# Fitting a nanobody to nucleoside 2-deoxyribosyltransferase

The site on this target, nucleoside 2-deoxyribosyltransferase, is a largely helical surface where leucines and isoleucines lie among charged and polar residues. A binder must cover nonpolar side chains without leaving the neighbouring charges stripped of water and unpaired.

Target sequence: MMKFYIAGPVSGQPNHNAEAFKSVADQITDSGNAALYTSLLPKGMSEPEYMKFAHAMLEVCDVVVLLPRWSMSEGATAEFHWAVKLGKKIVRQEHLPLIFRHWHKRDILLQEATQEVLGMVSGSRLNRQTSSVSHTNV

Starting nanobody: DVQLVESGGGLVQPGGSLRLSCAASESMFTPGGQAWYRQGPGEQRELVAVIYSRGSIDYADSVKGRFTISRDNAKNMVYLLMSNLRPEDTAVYYCNRFFFGPWGQGTQVTVSS

The two are predicted to dock like this:
């Protein structure tokens, strides 16, 4: 059993993003794996408290799953860069059906999917967006 | 933009052979592996064969020993040599990245006695 952390936009889209997270979570649990994401947490906590739980989930997960438009979310983008720093496997949700269908090859497939994600980021607007954020942090 | 052109399909008798070709833009070949998929009438698209980015190859059990995938990275070409064809191989065949992007029109393979 592996642990998959789902990263994607949360703020400004509660019901529609809840369905997006749930859809991916169901694919993960139907495959016999664990789905971790912040909307599992009780309502009513502060943003710093949610961030502590998200950080813990990210640290213990085996794989990060990126939802559509994750690169437009400051939270998901921060989680992506942290996942890279931690050496996590990183996949897009579109990768999951084939990974679960061929689960006996998961090590190769997770590596292939991660390579695809990192290659796209190095040549994409996320790379340029990350550089802009770095300039503004000082 | 990704451009995919599958070709080489046709009507063939059981036991026959066909060679499918796929011409694709450079973006299909970076990053990741390349694969052939097929979709029969009313069925979901299924993986047939894959070459991973590091060169290892896998086949669906239903085609193992009969089909051979190959590629020419310099020409951005992927091939599927199909031998000993059976009626159940009848489908539209598509090439793509293993973790697929936009689909082409595909090429029809019909195996009919």
């Amino acid at each position: 059993m592996m642990k998959f952390y789902i990263a994607g936009p949360v703020s400004g889209q509660p019901n529609h993003n809840a369905e997006a997270f749930k859809s991916v979570a169901d694919q993960i649990t139907d495959s016999g794996n664990a789905a971790l994401y912040t909307s599992l947490l009780p309502k009513g906590m502060s943003e710093p408290e949610y961030m502590k739980f998200a950080h813990a989930m990210l640290e213990v997960c085996d794989v990060v799953v990126l939802l559509p438009r994750w690169s437009m979310s400051e939270g998901a983008t921060a989680e992506f860069h942290w996942a890279v720093k931690l050496g996590k496997k990183i996949v897009r949700q579109e990768h999951l059906p084939l990974i679960f269908r061929h689960w006996h090859k998961r090590d190769i497939l997770l590596q292939e999917a991660t390579q695809e994600v990192l290659g796209m980021v190095s040549g994409s607007r996320l790379n340029r967006q990350t550089s802009s954020v770095s300039h503004t942090n000082v | 933009d990704v451009q995919l052109v599958e070709s080489g399909g046709g009507l063939v008798q059981p036991g026959g052979s066909l060679r499918l070709s796929c011409a694709a833009s450079e973006s299909m070949f970076t990053p990741g592996g390349q694969a052939w998929y097929r979709q029969g009438p009313g069925e979901q698209r299924e993986l047939v064969a894959v070459i991973y980015s590091r060169g290892s190859i896998d086949y669906a059990d239903s085609v193992k020993g009969r089909f051979t995938i190959s590629r020419d990275n310099a020409k951005n070409m992927v091939y599927l040599l199909m031998s000993n064809l059976r009626p159940e191989d009848t489908a539209v065949y598509y090439c793509n990245r293993f973790f697929f992007g936009p689909w082409g029109q595909g090429t029809q393979v019909t195996v009919s006695s």

All structures and binding effects here are computed predictions, not laboratory measurements. Numbering is sequential along each chain. Every substitution is made in the nanobody, and each variant is built on and compared with the running best.

## Glycine 32 to histidine and arginine 54 to aspartate

These positions lie in the binding loops CDR1 and CDR2, respectively. The starting nanobody cannot be placed reliably on the target, so their original contacts are unknown.

The predicted affinity conferred by the pair exceeds that of the start, and this variant becomes the running best. Asp54 forms a salt bridge with target Lys105 and rests against Ile108, while His32 only grazes target Glu112. Replacing a positive charge with a negative one beside a lysine plausibly helps, though neither substitution is tested alone.

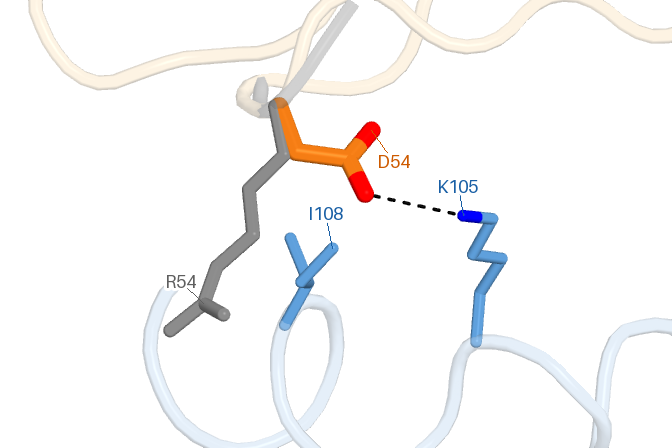
Arginine 54 to aspartate, with the old binder laid onto the new pose, the old side chain gray, the new one orange, and target Lys105 and Ile108 blue. Only one of the repeated predictions is pictured each time, with dashes for its possible hydrogen bonds; a bond that most other predictions lack is treated as absent in the text.

## Histidine 32 to leucine

His32 makes only glancing contact with target Glu112.

The leucine variant is predicted to associate far less readily than the running best, so histidine stays. No reliable pose emerges. A nonpolar residue may suit this acidic neighbourhood poorly, but histidine's faint contact does not explain so large a loss.

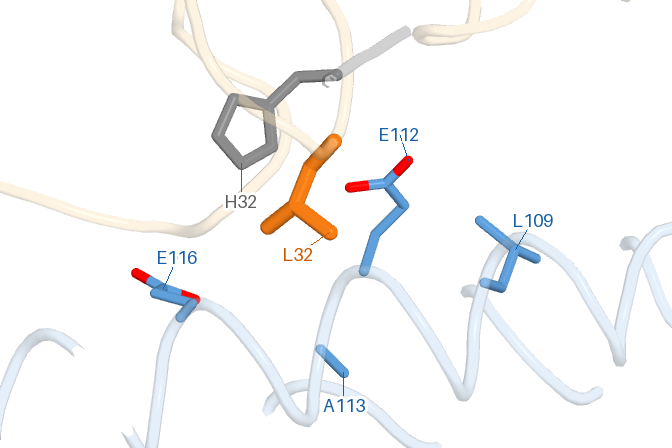
Histidine 32 to leucine, near target Leu109, Glu112, Ala113 and Glu116.

## Phenylalanine 98 to leucine and phenylalanine 100 to tyrosine

In CDR3, Phe98 lies against target Leu98, His102 and Leu109, and Phe100 against target Leu98 and His135.

Set against the running best, the variant is judged better in predicted binding, and both substitutions carry forward. Binder Leu98 brushes target Leu98, Leu109 and Glu112, and Tyr100 brushes target Glu116. Although these contacts are lighter, binder Phe99 gains contact with that glutamate, so the loop may settle more favorably as a whole.

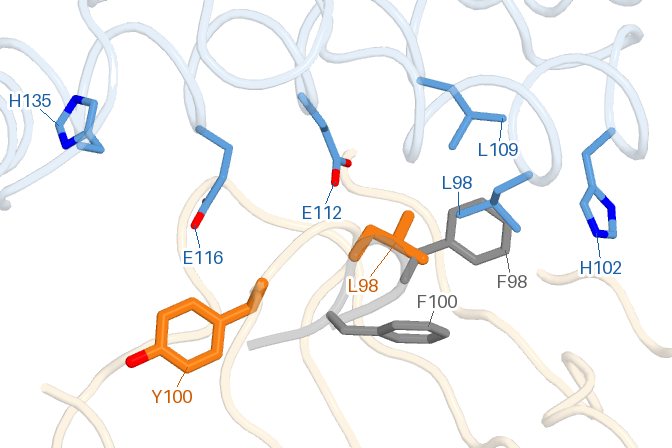
Phenylalanine 98 to leucine and phenylalanine 100 to tyrosine, near target Leu98, His102, Leu109, Glu116 and His135.

## Phenylalanine 99 to aspartate and tyrosine 100 to tryptophan

Phe99 nestles among target His95, Leu98, Ile99, Leu109, Glu112, Ala113 and Glu116. Binder Tyr100 just reaches the last of these.

The modelled affinity conferred by this pair trails far behind that of the running best, and neither is kept. The pose moves, Asp99 sits near target Glu116, and binder Arg97 loses its salt bridge to that residue, which Trp100 merely skims. Charge repulsion and lost nonpolar packing are likely causes.

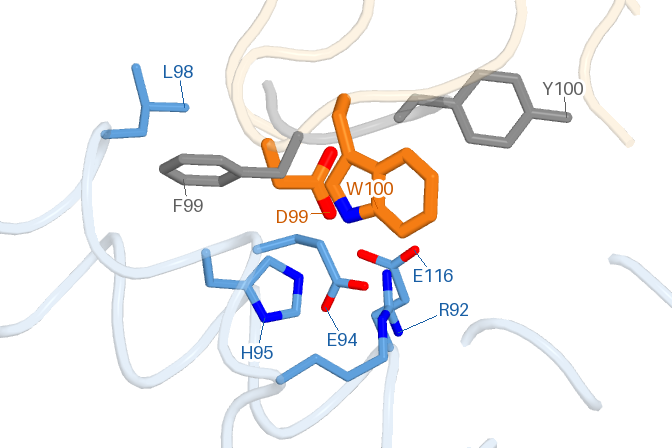
Phenylalanine 99 to aspartate and tyrosine 100 to tryptophan, near target His95, Leu98 and Glu116, with the old binder laid onto the new pose.

## Tyrosine 52 to glutamine and phenylalanine 99 to tyrosine

Tyr52 in CDR2 leans on target Lys105, Ile108 and Leu109, while Phe99 occupies its largely nonpolar patch.

This variant is expected to associate far less readily than the running best and is set aside. It has no dependable pose. Losing a ring at 52 or burying a hydroxyl at 99 could each be costly, and this variant cannot separate them.

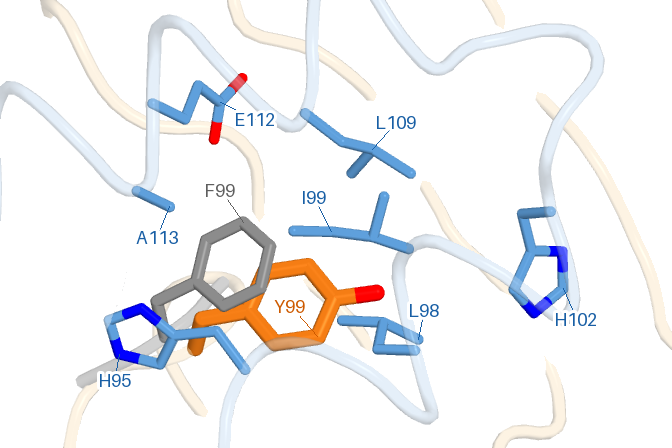
Phenylalanine 99 to tyrosine, laid onto the earlier pose near target His95, Leu98, Ile99, Leu109 and Ala113.

## Phenylalanine 99 to asparagine

Here the only change is to Phe99, whose ring touches target residues from His95 to Glu116.

Compared with the running best, predicted binding is judged far worse, so phenylalanine stays. The variant cannot be placed with confidence. A small polar amide probably cannot replace a broad ring among leucine, isoleucine and alanine side chains.

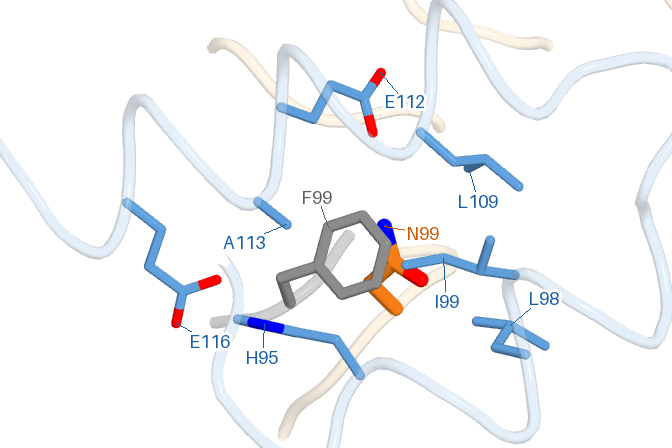
Phenylalanine 99 to asparagine, near target His95, Leu98, Ile99, Leu109 and Ala113.

## Tyrosine 52 to phenylalanine

This substitution removes the hydroxyl from the ring that contacts target Lys105, Ile108 and Leu109.

The computed affinity conferred by Phe52 exceeds that of the running best, and it is adopted. The ring now meets target His102, Lys105 and Leu109. Binder Asp58 moves its hydrogen bond from target His104 to His102, which binder Leu47 no longer touches, and binder Leu98 settles against target Leu98. A fully nonpolar ring seems to allow a better fit nearby.

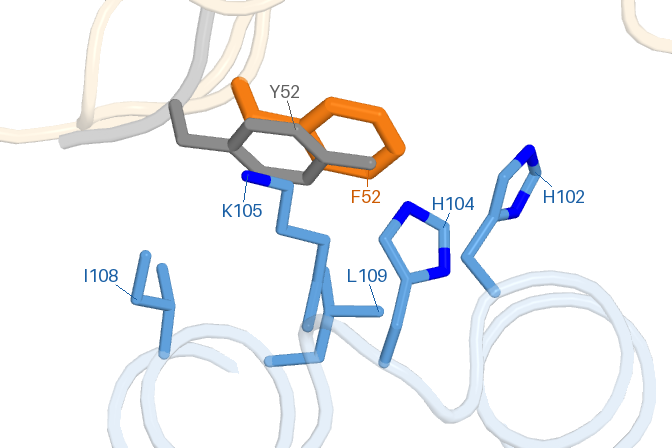
Tyrosine 52 to phenylalanine, near target His102, His104, Lys105, Ile108 and Leu109.

## Glycine 33 to serine

Gly33 in CDR1 hydrogen bonds to target Glu112 through its backbone.

The serine variant is predicted to associate more readily than the running best and takes its place. Ser33 keeps the backbone bond and adds a side-chain hydrogen bond to the same glutamate. The hydroxyl is probably small enough to reach the carboxylate without crowding it.

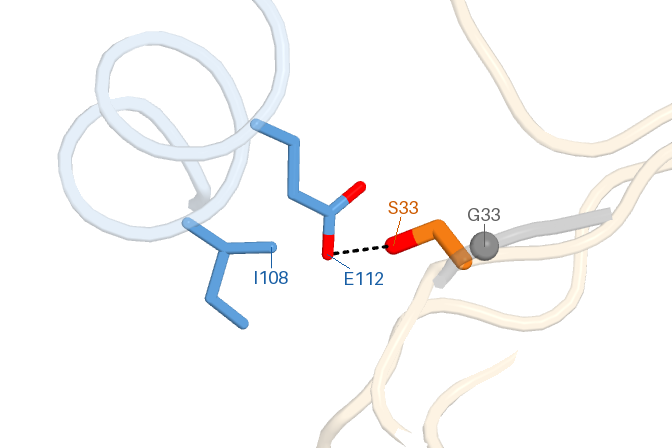
Glycine 33 to serine, near target Ile108 and Glu112.

## Serine 53 to arginine

Ser53 in CDR2 also hydrogen bonds to target Glu112.

Weighed against the running best, modelled binding is judged about equivalent, and serine stays. In a shifted pose, Arg53 forms a salt bridge with target Glu112, hydrogen bonds to Gln111 and lies along Ile108. The cost of ordering and dehydrating a long, charged side chain may cancel these gains.

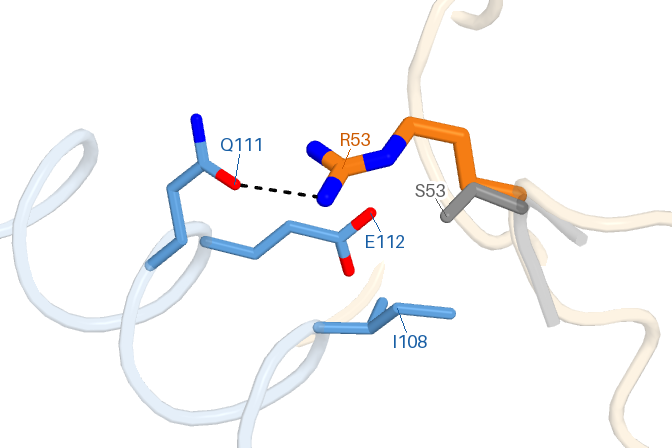
Serine 53 to arginine, near target Ile108, Gln111 and Glu112.

## Serine 33 to arginine and aspartate 54 to arginine

Ser33 holds target Glu112, while Asp54 pairs with target Lys105 and touches Ile108.

The predicted affinity conferred by the arginines falls far below that of the running best, and both are dropped. The nanobody shifts, and Arg33 forms salt bridges with target Glu112 and Glu116, but Arg54 only grazes target Gln111. Binder Phe52 slides from target His102 and Lys105 to Ile108 and Glu112, and binder Ser56 loses its hydrogen bond to the lysine. Abandoning that lysine probably outweighs the new contacts.

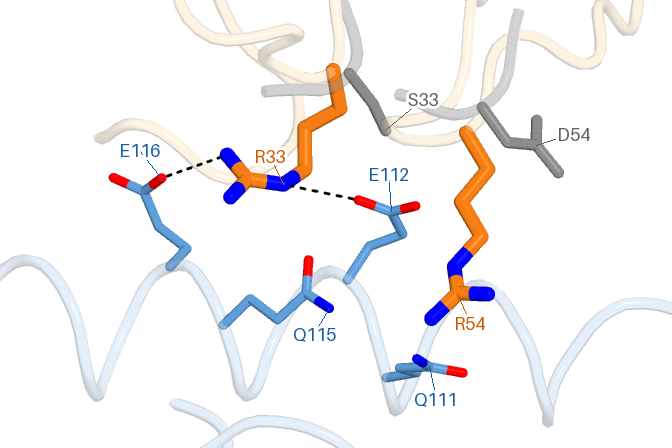
Serine 33 and aspartate 54 to arginine, near target Gln111, Glu112, Gln115 and Glu116, with the old binder laid onto the new pose.

## Tyrosine 100 to lysine

Tyr100 sits at the interface edge, lightly touching target Glu116.

The lysine variant is expected to associate less readily than the running best, so tyrosine remains. Despite its opposite charge, Lys100 only skims the glutamate. The pose moves and binder Phe99 loses contact with target Glu116, which may account for the decline.

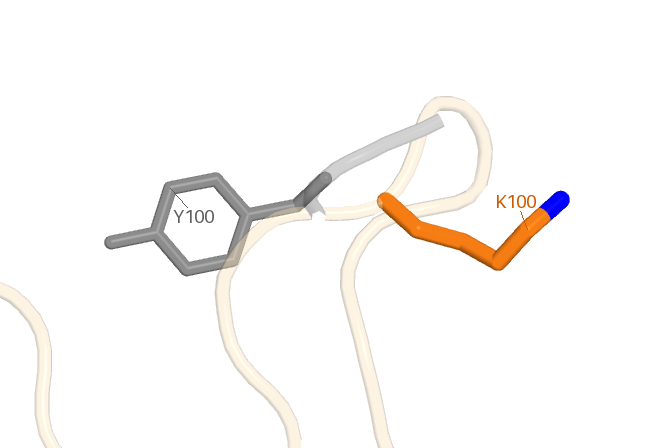
Tyrosine 100 to lysine, with the old binder laid onto the new pose and no target residue close enough to draw.

## Tyrosine 100 to asparagine

The same tyrosine, with its faint contact to target Glu116, now becomes a small neutral amide.

Against the running best, predicted binding is judged about the same, and the substitution is not kept. Asn100 makes no consistent target contact, while binder Asp58 gains a hydrogen bond to target His104. The ring at 100 appears to contribute little directly.

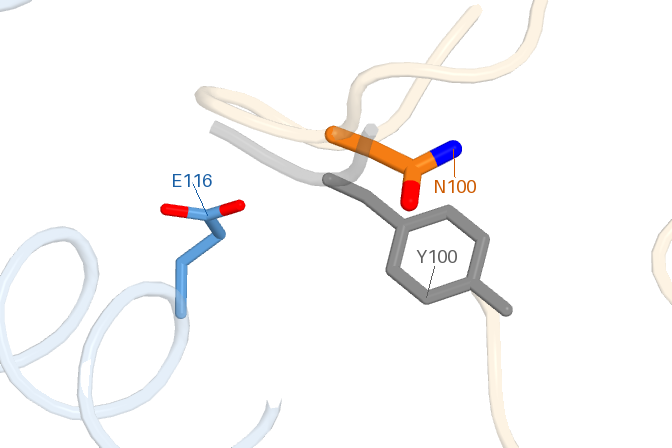
Tyrosine 100 to asparagine, near target Glu116.

## Serine 33 to arginine and arginine 97 to lysine

Ser33 hydrogen bonds to target Glu112, and Arg97 in CDR3 forms a salt bridge with target Glu116.

The modelled affinity conferred by this pair trails that of the running best by a wide margin, and neither is retained. No trustworthy pose results. Arginine may crowd position 33, and the shorter lysine may reach its partner poorly, but their separate effects are unknown.

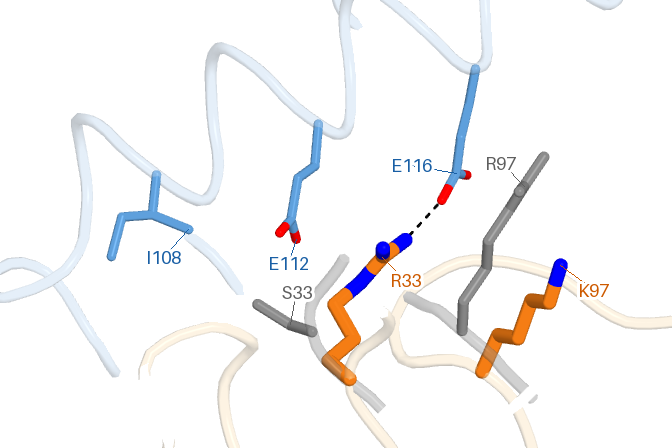
Serine 33 to arginine and arginine 97 to lysine, near target Ile108, Glu112 and Glu116.

## Phenylalanine 52 to glutamine

Phe52 rests against target His102, Lys105 and Leu109.

The glutamine variant is predicted to associate far less readily than the running best and is discarded. It lacks a reliable pose, so Gln52 is damaging even without a change at 99. A flexible amide probably cannot cover the surface that either aromatic ring does.

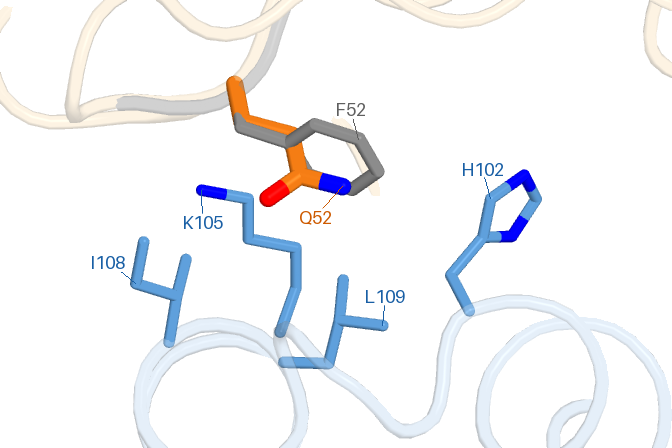
Phenylalanine 52 to glutamine, laid onto the earlier pose near target His102, Lys105, Ile108 and Leu109.

## Aspartate 58 to phenylalanine and leucine 98 to phenylalanine

Asp58 in CDR2 contacts target His102, and binder Leu98 contacts target Leu98.

Assessed against the running best, computed binding is judged far worse, so neither is adopted. Phe58 touches target Arg101 and His102, and Phe98 touches target Leu98 and Leu109. These broader contacts do not explain the loss, although the added bulk may introduce strain.

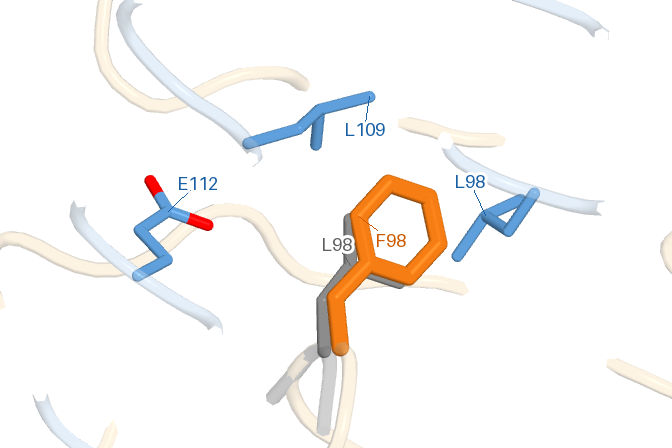
Leucine 98 to phenylalanine, near target Leu98, Leu109 and Glu112.

## Aspartate 54 to glutamate and serine 56 to aspartate

Both CDR2 residues engage target Lys105, Asp54 by a salt bridge and Ser56 by a hydrogen bond. Asp54 also touches target Ile108.

The predicted affinity conferred by the pair roughly equals that of the running best, which stands. Glu54 preserves aspartate's contacts, and Asp56 forms another salt bridge to the lysine. An extra acid may add little once that charge is already paired.

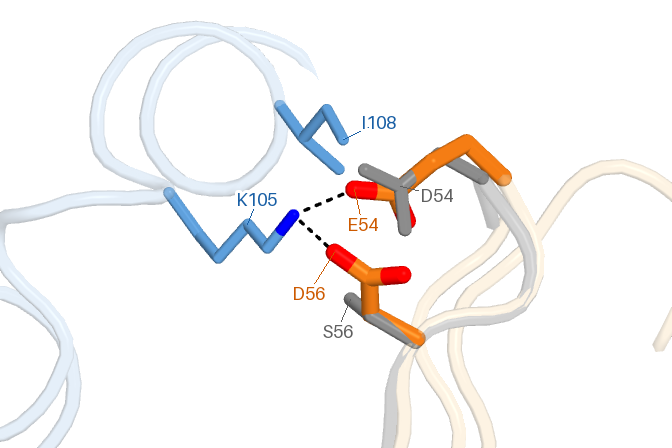
Aspartate 54 to glutamate and serine 56 to aspartate, near target Lys105 and Ile108.

## Serine 33 to asparagine and serine 53 to proline

Both serines hydrogen bond to target Glu112, with Ser33 also using its backbone.

The variant is expected to associate far less readily than the running best, so the serines stay. In an altered pose, Asn33 bonds to the glutamate only through its side chain. Pro53 meets target Ile108, which binder Asp54 no longer touches. Proline cannot donate a hydrogen bond, and the thinner network around the glutamate is a likely cause.

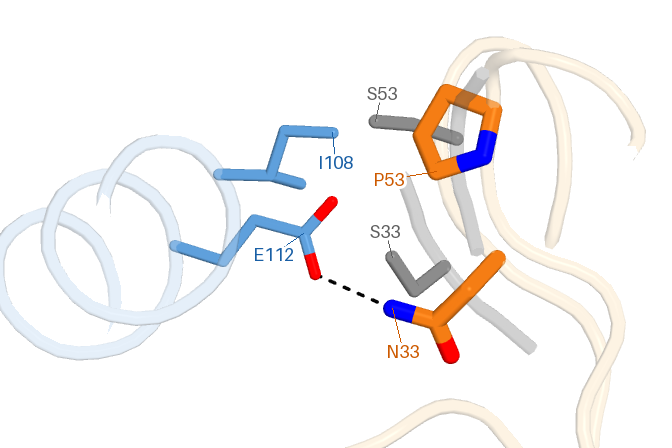
Serine 33 to asparagine and serine 53 to proline, near target Ile108 and Glu112.

## Phenylalanine 99 to asparagine, alongside Ser33 and Phe52

This substitution recurs in a nanobody that now carries Ser33 and Phe52. Phe99 still covers the patch around target Leu98, Ile99 and Leu109.

Compared with the running best, predicted binding is judged worse, and phenylalanine is retained. The pose shifts, leaving Asn99 against target Leu98 alone. Lost packing again seems responsible, though the intervening substitutions may cushion the loss.

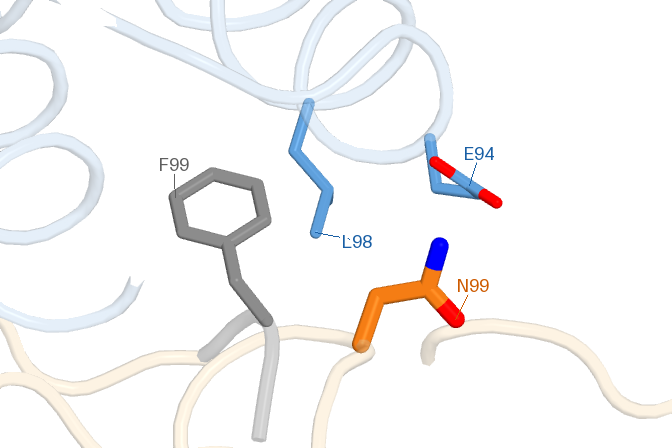
Phenylalanine 99 to asparagine, near target Glu94 and Leu98, with the old binder laid onto the new pose.

## What the target asks of a binder

Best design overall: DVQLVESGGGLVQPGGSLRLSCAASESMFTPHSQAWYRQGPGEQRELVAVIFSDGSIDYADSVKGRFTISRDNAKNMVYLLMSNLRPEDTAVYYCNRLFYGPWGQGTQVTVSS

This nanobody differs from the start by His32, Ser33, Phe52, Asp54, Leu98 and Tyr100. Its predicted binding is far better, and its interface is modelled with confidence.

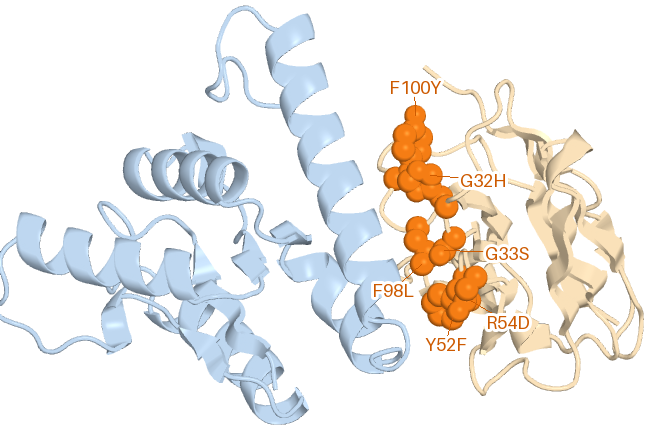
The whole final complex, with the target pale blue, the binder pale orange, and side chains that differ from the start as orange spheres.

The predictions favor two aromatic anchors: Phe99 on the patch around target Leu98, Ile99, Leu109 and Ala113, and Phe52 against target His102, Lys105 and Leu109. Binder Leu98 and Asp58 add contacts with target Leu98 and His102, respectively.

Around these anchors, they favor partners for the target's charges. Small hydrogen-bond donors at 33 and 53 hold target Glu112, an acid at 54 and Ser56 engage target Lys105, and Arg97 pairs with target Glu116. Arginine at 53, asparagine at 100, and Glu54 with Asp56 are tolerated without clear gain.

Single substitutions argue against polar amides at either anchor, leucine at 32 and lysine at 100. Arginine or asparagine at 33, proline at 53, arginine at 54, lysine at 97, aspartate at 99 and phenylalanine at 58 and 98 appear in poorly ranked pairs, so their individual effects are less certain. Overall, the predictions favor preserving the anchors and their polar surroundings over simply adding contacts.